# Design review: an antibody Fv against FluMu gp41

The target was Mu-like prophage FluMu protein gp41.

Target sequence: MKITLAKPVTYKEQEYKELDIDLDGLNGIDLMKANAAQRGNPDNVVPALSMGYQAQVAAFAANVPIEVIHQLCAPDFVKVTIEVQNFLLGRD

Starting Fv, numbered sequentially along each chain: VH: QVQLVQSGAEVKKPGASVKVSCKASGYDYEYYQIHWVRQAPGQGLEWMGRISFYYGITKYAPRLQDRVTMTRDTSTSTVYMELSSLRSEDTAVYYCARSEPTPEKKFQYWGQGTTVTVSS VL: DVVMTQSPLSLPVTLGQPASISCKSSQSLQDDDGKNYLNWFQQRPGQSPRRLIYEASNRVSGVPDRFSGSGSGTDFTLKISRVEAEDVGVYYCMQDLTSPYTFGQGTRLEIK

The predicted pose of the binder on its target:
Amino acid sequence: MKITLAKPVTYKEQEYKELDIDLDGLNGIDLMKANAAQRGNPDNVVPALSMGYQAQVAAFAANVPIEVIHQLCAPDFVKVTIEVQNFLLGRD
Amino acid sequence: QVQLVQSGAEVKKPGASVKVSCKASGYDYEYYQIHWVRQAPGQGLEWMGRISFYYGITKYAPRLQDRVTMTRDTSTSTVYMELSSLRSEDTAVYYCARSEPTPEKKFQYWGQGTTVTVSS
Amino acid sequence: DVVMTQSPLSLPVTLGQPASISCKSSQSLQDDDGKNYLNWFQQRPGQSPRRLIYEASNRVSGVPDRFSGSGSGTDFTLKISRVEAEDVGVYYCMQDLTSPYTFGQGTRLEIK
């Protein structure tokens, strides 16, 4: 999924105007790494439903710092995390 | 600026493997991908796959996925492409190319190419 | 896989004259964001490829303005308004909408 951001994000002097979120490029090891990165998050009870896990998976898929995902405006963040959730749950 | 320096030419026999390196130097932005693109003599370009440097996430062209492996060493800023079970059809110049996440910086830097010759 | 078809495959041009290269894809390269994921590359003799155009019509920084890209969907064109001696080489279109990324077969531009 390629997405043009409604509001660009600047992180460490790099401007992000779009994300190329390639979820189909991830394998099970990648998803397990994302879960391991979220072990300190008390909201990561059911990873597929956790926004923290969804954000980490998105960062992997887009090849961006996770901070870029965290700094998305609310409409962009919701669009990204819903796309990840649908992927993880096997929805179109 | 950013430079990509590849390992030297290789001559291999059919059935062997080859491992080509691509070392990045210059400015230090870690969230880039290295793509591998090959060109058989007198032929066009073929995309082989990519690896994300920071995360180590790979994606391979389906035609090659059973024979290609890409790895990286973060301590040396080096990416490796290994192609196994070599055939004469694998004779080509192998290029690495660097992409950053912004559209204008995709395929921005290219290595000099590595000639791999597969002959009996 | 998306098949990319270029024409012509050989393009002899007189210095200072325009040149035009066509690229057609087997499926639309336009995504839901309205962008066309089509690139043009130049490969000079003995050199690595260099990207000229991205998203069908955007010039990469440092590329001369005599190069322009146009088109959408499945039909794309690279134009050189006035060919110079340094423009000799092979030109490739490439789609990066879907994996595997695929190139056209190349157009060899020569000065006659």

Every structure and binding outcome described here came from computational prediction, and none was measured.

## Design 1

Under VH Y55L and VL Y37Q, interaction with the target was predicted to be strongly disfavoured relative to the starting Fv. VH Y55, in CDR-H2, had rested against target A59, F60 and N63 and hydrogen-bonded to the backbone of V64, while VL Y37 had lain against target K2. The variant could not be placed reliably on the target. Leucine lacks tyrosine's ring and hydroxyl, a plausible cause, although the swaps were not separated.

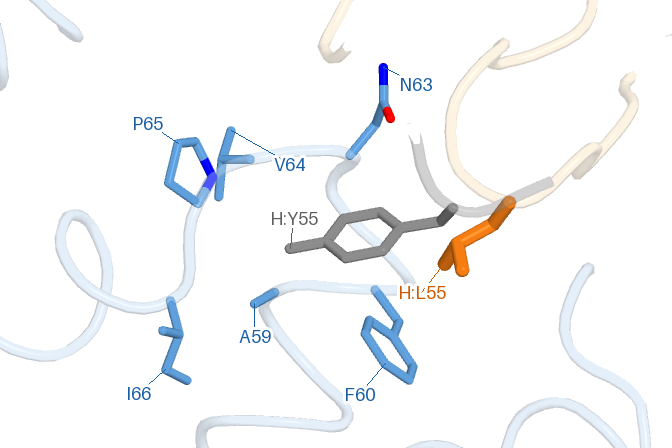
VH Y55L, with the old side chain gray, the new one orange, and target residues including A59, F60, N63 and V64 blue. The close-ups each come from a single predicted structure, whose polar contacts are dashed; the description keeps to bonds found in a majority of the models.

## Design 2

Much weaker binding was computed for VH Y55R with VH K105S, and no dependable binding mode emerged. VH K105, in CDR-H3, had only grazed target Q14, so suspicion fell mainly on VH position 55, where a flexible, charged arginine probably suited the largely nonpolar patch around target A59 and F60 poorly.

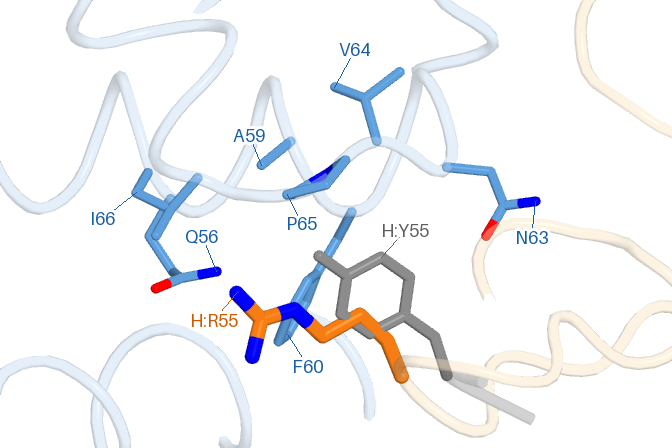
VH Y55R beside target Q56, A59, F60, N63 and V64.

## Design 3

Predicted affinity following VH Y29F and Y55H turned out far lower. Phenylalanine removed the hydroxyl from VH Y29, a CDR-H1 residue that had hydrogen-bonded to target Y16, and histidine offered a smaller, more polar ring to target A59 and F60. Either change could have mattered, but the complex was too uncertain to show new contacts.

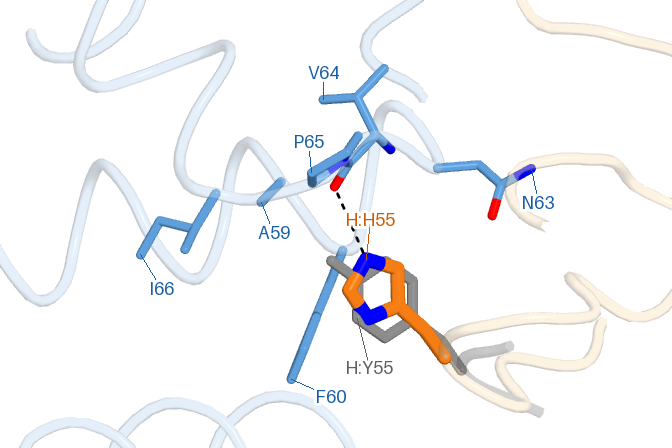
VH Y55H beside target A59, F60, N63 and V64.

## Design 4

Given VH I57Y and K59L, the variant was expected to fall far short of the working design, still the starting Fv. In CDR-H2, VH I57 had nestled against target L26, D30 and F60, and VH K59 had formed a salt bridge with target D22. Leucine could not keep that charge pair, and tyrosine may have been too bulky, though there was no trustworthy complex to confirm either explanation.

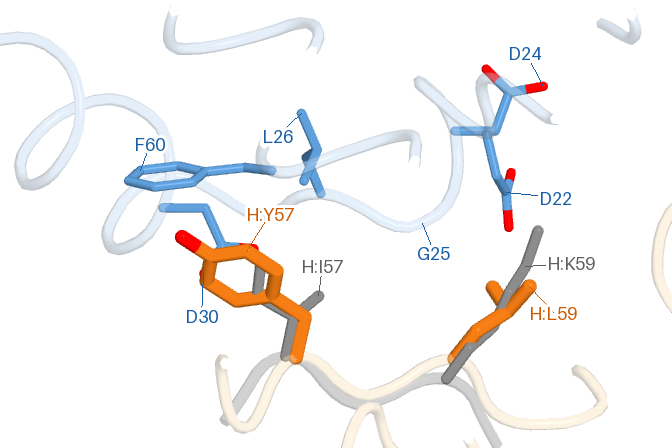
VH I57Y and K59L with target D22, G25, L26, D30 and F60.

## Design 5

With VH R50S, Y55F, I57F and T58Y, the modelled interaction was heavily disfavoured, and the Fv found no settled position. The swaps removed the charge that VH R50 had paired with target D22, took the hydroxyl from VH Y55, and added bulk near target G25 and L26. With so much of CDR-H2 altered, whether phenylalanine alone could replace VH Y55 remained open.

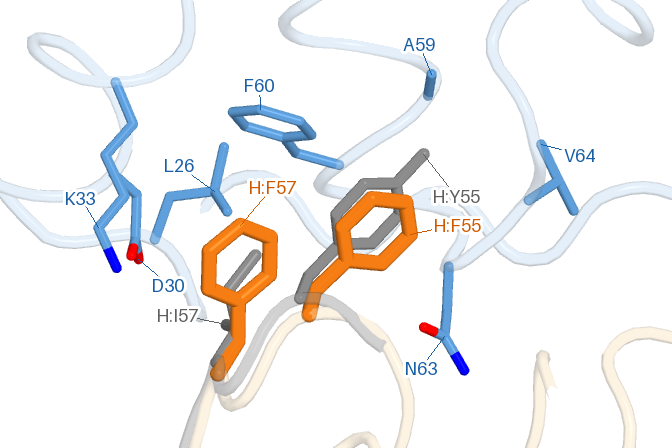
VH Y55F and I57F with target L26, D30, A59, F60 and N63.

## Design 6

Tighter binding was computed for VH Q33T with VH S52Q. Both original residues had merely brushed target N63. Now VH T33 hydrogen-bonded to it, while VH Q52 lay against it and hydrogen-bonded to the backbone of target F60.

The shorter threonine apparently put a polar group at a suitable distance from the asparagine, while glutamine reached backbone that serine could not. Neither swap could be credited alone, and both were carried forward into the working design.

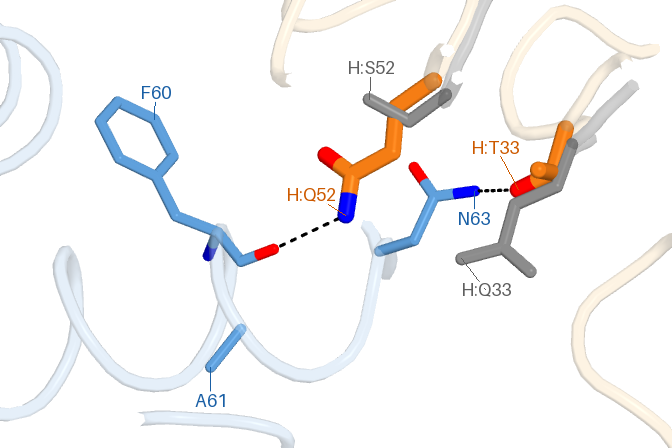
VH S52Q and Q33T with target F60, A61 and N63.

## Design 7

After VH Y29K and Y55D, predicted affinity was far below that of the new working design. VH Y29 had touched target Q14 and hydrogen-bonded to target Y16, while VH Y55 still covered target A59, F60 and N63. No reliable arrangement was found. Charged side chains probably replaced these rings poorly, particularly aspartate, which is short and costly to bury.

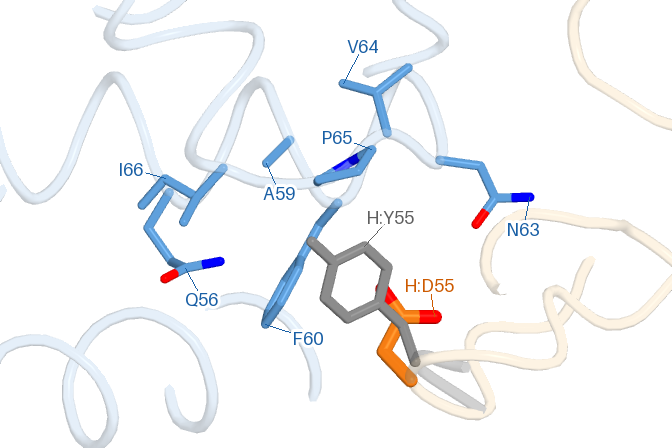
VH Y55D, overlaid on the earlier design's pose, with target A59, F60, N63 and V64.

## Design 8

The variant carrying VH Y31I, Y55P, K59L and T102L was expected to trail the working design by a wide margin. Its placement was unresolved. The swaps affected the packing of VH Y31 against target V64 and P65, the VH Y55 patch, and the salt bridge from VH K59 to target D22, whereas VH T102 had been peripheral. Proline may also have distorted CDR-H2.

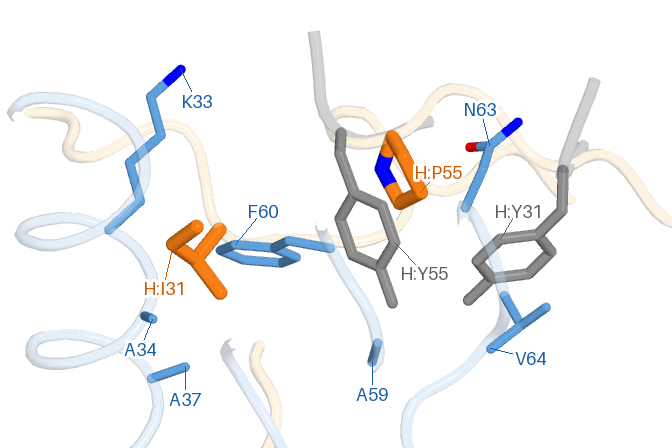
VH Y55P and Y31I with target residues including A59, F60, N63 and V64.

## Design 9

Under VH I34M, Q52N and T102S with VL D33S, interaction was predicted to be essentially unaffected. VH N52 stayed against target N63 but lost the hydrogen bond to the F60 backbone, consistent with its shorter reach. VH S102 gained a hydrogen bond to the backbone of target E15, and VL S33 gained one to target T4. VH position 34 made no lasting contact either way.

Elsewhere, VH K59 slipped off target G25 and VH P101 off target V64. Gains and losses may have cancelled, and the swaps were not kept.

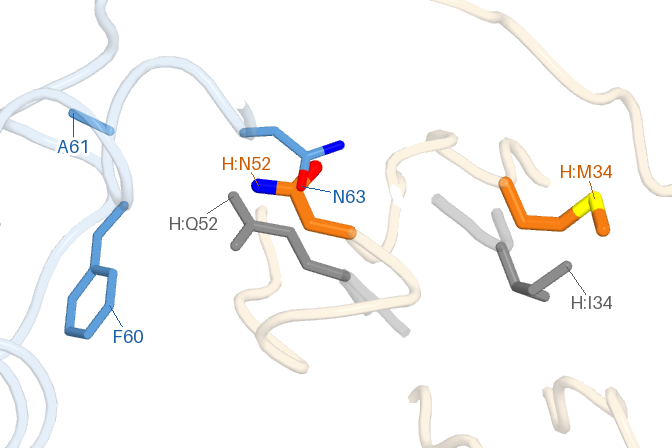
VH Q52N and I34M with target F60, A61 and N63.

## Design 10

Weaker binding was computed for VH Y31L and T102N with VL K35N and Y37Q. VH L31 still lay against target V64 and P65 and added N63, VH N102 remained marginal, and VL Q37 traded packing against target K2 for a hydrogen bond. The clearest loss was the salt bridge from VL K35 to target E18, which neutral asparagine could not supply. That was a likely contributor, though it was not isolated.

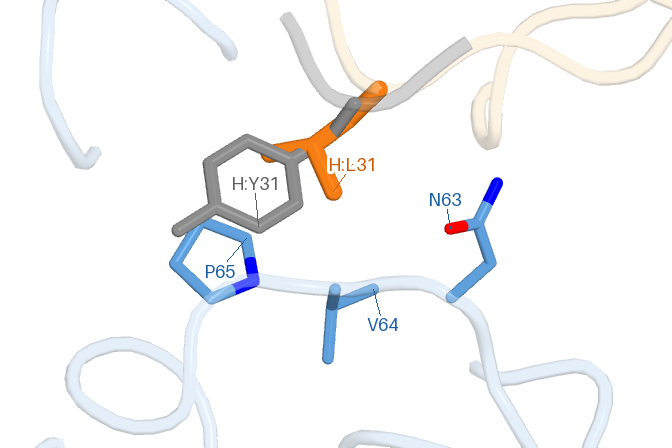
VH Y31L with target N63, V64 and P65.

## Design 11

Modelled affinity following VH Q52T and VL D33S turned out about the same. VH T52 kept contact with target N63 but gave up the hydrogen bond to the F60 backbone. VL D33 had skimmed target K2 and T4, and this time its serine replacement held no persistent contact. Together with design 9, this suggested that the hydrogen bond from VH Q52 was dispensable. The working design stayed as it was.

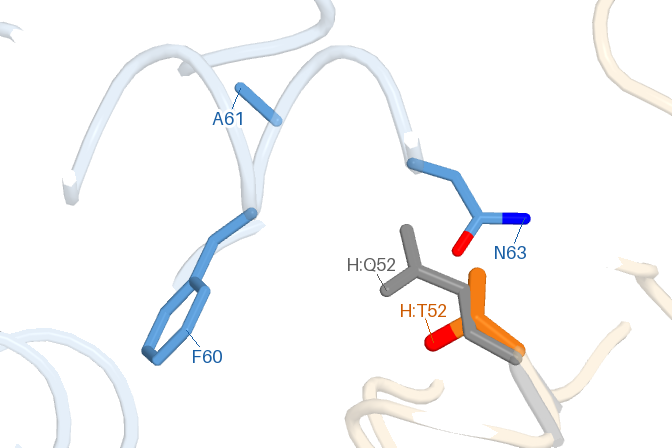
VH Q52T with target F60, A61 and N63.

## Design 12

Given VH Y31D and VL Y37N, the variant was expected to bind far less well than the working design. VH D31 kept target P65 and lost V64, instead touching and hydrogen-bonding to target Y16, which lost its bond to VH Y29. VL N37 hydrogen-bonded to target K2 where the ring had packed.

VH Y54 gained packing against target P65, and VH Y55 a hydrogen bond to the backbone of target I66. These additions apparently could not make up for replacing aromatic surface with small polar groups.

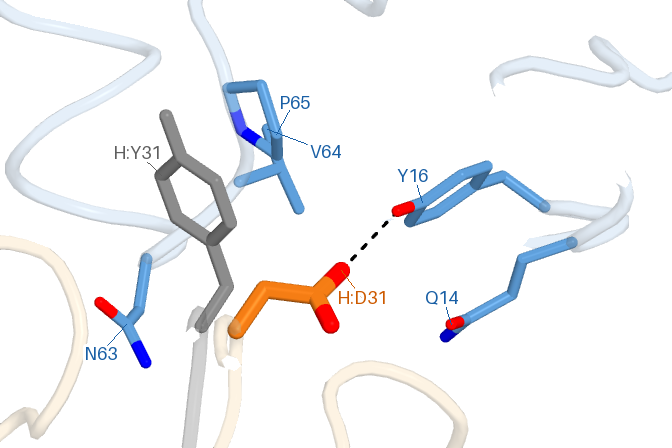
VH Y31D with target Q14, Y16, V64 and P65.

## Design 13

With VH P103S and VL Y101W, interaction with the target was predicted to be favoured. VH P103, in CDR-H3, had simply leaned on target E18. Serine hydrogen-bonded to target K2 and E18 and also engaged E18 through its own backbone, plausibly because it has the hydroxyl and backbone NH that proline lacks. VL E55 also gained a salt bridge with target K2.

VL position 101 had no stable target contact before or after, although an indirect contribution from tryptophan remained possible. Both swaps joined the working design.

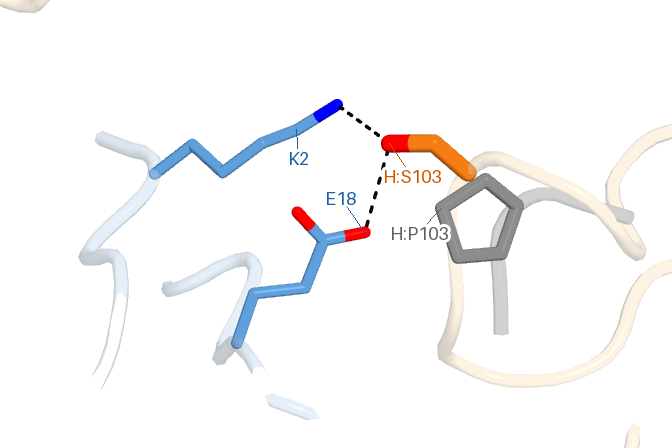
VH P103S with target K2 and E18.

## Design 14

Much weaker binding was computed for VH Y29L, Y55L, T58E and S103T, with no credible docking. Leucines replaced the tyrosines that had hydrogen-bonded to target Y16 and the V64 backbone, echoing earlier losses. Glutamate also added negative charge near an acidic stretch around target G25, and threonine may have disturbed the bonds to target K2 and E18. Their shares could not be separated.

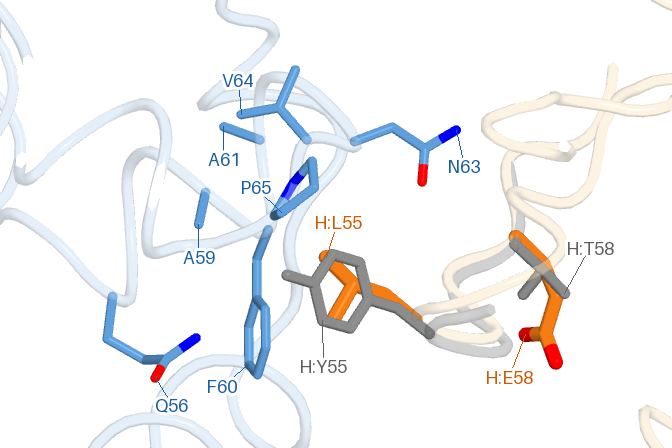
VH Y55L and T58E, overlaid on the earlier design's pose, with target A59, F60, N63 and V64.

## Design 15

Predicted affinity following VH I57Y and T102Y came out far lower. VH Y57 gave up isoleucine's packing against target D30 and F60, lay against G25, L26 and A61, and hydrogen-bonded to the backbone of D22, G25 and L26. VH Y102, replacing a marginal threonine, spread along target E15 to E18 and bonded to the backbone there.

Meanwhile, target K2 lost its links to VH S103 and VL E55, and VH K59 left target G25. The contacts did not readily explain so large a drop, but the bulky rings may have displaced a better fit.

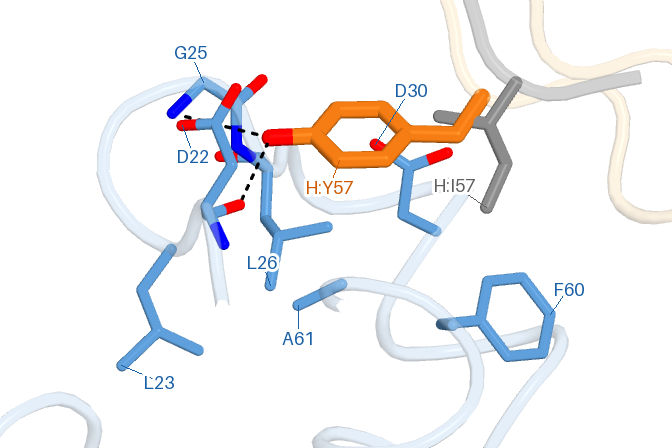
VH I57Y with target D22, G25, L26, D30, F60 and A61.

## Design 16

Given VH I57P, K59L, T102Y and S103D, the variant was expected to fall well short of the working design. Its binding geometry was uncertain. Proline probably compromised packing against target L26 and F60, leucine removed a positive partner for target D22, and aspartate risked repelling target E18. VH T102Y again added bulk where contact had been light.

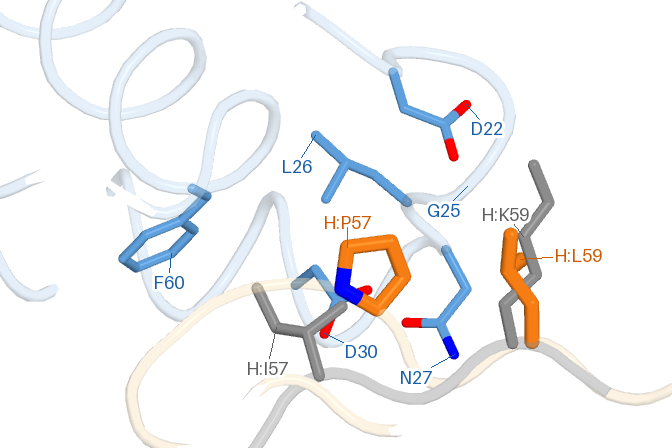
VH I57P and K59L, overlaid on the earlier design's pose, with target D22, G25, L26, D30 and F60.

## Design 17

Under VH K105S and Q108F with VL D31T and L97Y, the modelled interaction was favoured over that of the working design. VH S105 lost a faint contact with target Q14, VH F108 made no lasting contact, and VL T31 and Y97 came just within reach of target K2.

Elsewhere, VH K59 gained packing against target D22, as did VH P101 and T102 against target Y16. VH S103 lost its side-chain hydrogen bonds to target K2 and E18, and VH K106 its salt bridge with target D20. The loops may have resettled, but the contacts gave no clear cause for the gain. All four swaps were kept.

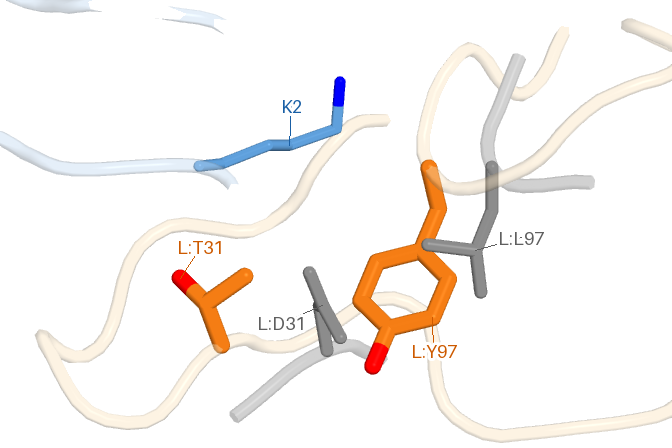
VL D31T and L97Y with target K2.

## The resulting Fv

Design 17 was the best overall, with a confidently modelled interface and far better predicted binding than the start. It carried VH Q33T, S52Q, P103S, K105S and Q108F, and VL D31T, L97Y and Y101W.

Final sequence: VH: QVQLVQSGAEVKKPGASVKVSCKASGYDYEYYTIHWVRQAPGQGLEWMGRIQFYYGITKYAPRLQDRVTMTRDTSTSTVYMELSSLRSEDTAVYYCARSEPTSESKFFYWGQGTTVTVSS VL: DVVMTQSPLSLPVTLGQPASISCKSSQSLQTDDGKNYLNWFQQRPGQSPRRLIYEASNRVSGVPDRFSGSGSGTDFTLKISRVEAEDVGVYYCMQDYTSPWTFGQGTRLEIK

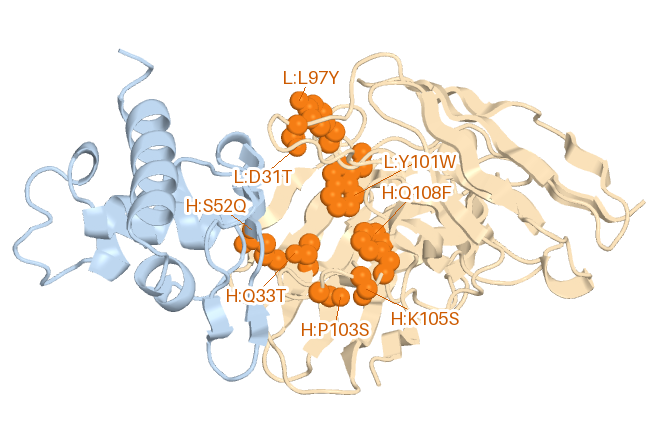
The whole final complex, with the target pale blue, the binder pale orange, and side chains that differ from the start as orange spheres.

## What this target wants from a binder

The predictions favoured tyrosines at VH 55 and 31 over target A59, F60 and N63 to P65, with compact, hydrophobic VH I57 against target L26 and F60. Every design that replaced VH Y55 lost a reliable binding mode, although none changed it alone. Beside target N63, they favoured the neutral polar pair VH T33 and Q52, with asparagine or threonine apparently tolerated at 52.

Around that centre, the preferred designs kept positive partners for the target's acids: VH R50 and K59 for D22, and VL K35, finally joined by VH K106, for E18. They also kept VH Y29 at target Y16 and VL Y37 at target K2. Serine at VH 103 accompanied a predicted gain, though its side-chain hydrogen bonds did not persist.

The predictions, all from combined swaps, argued against exchanging the interface tyrosines for small or charged residues, neutralising VH R50, VH K59 or VL K35, and putting an aromatic ring or proline at VH 57. Extra hydrogen bonds alone were a poor guide: predicted binding improved when the established packing and those charge pairs were preserved and the positions around them changed.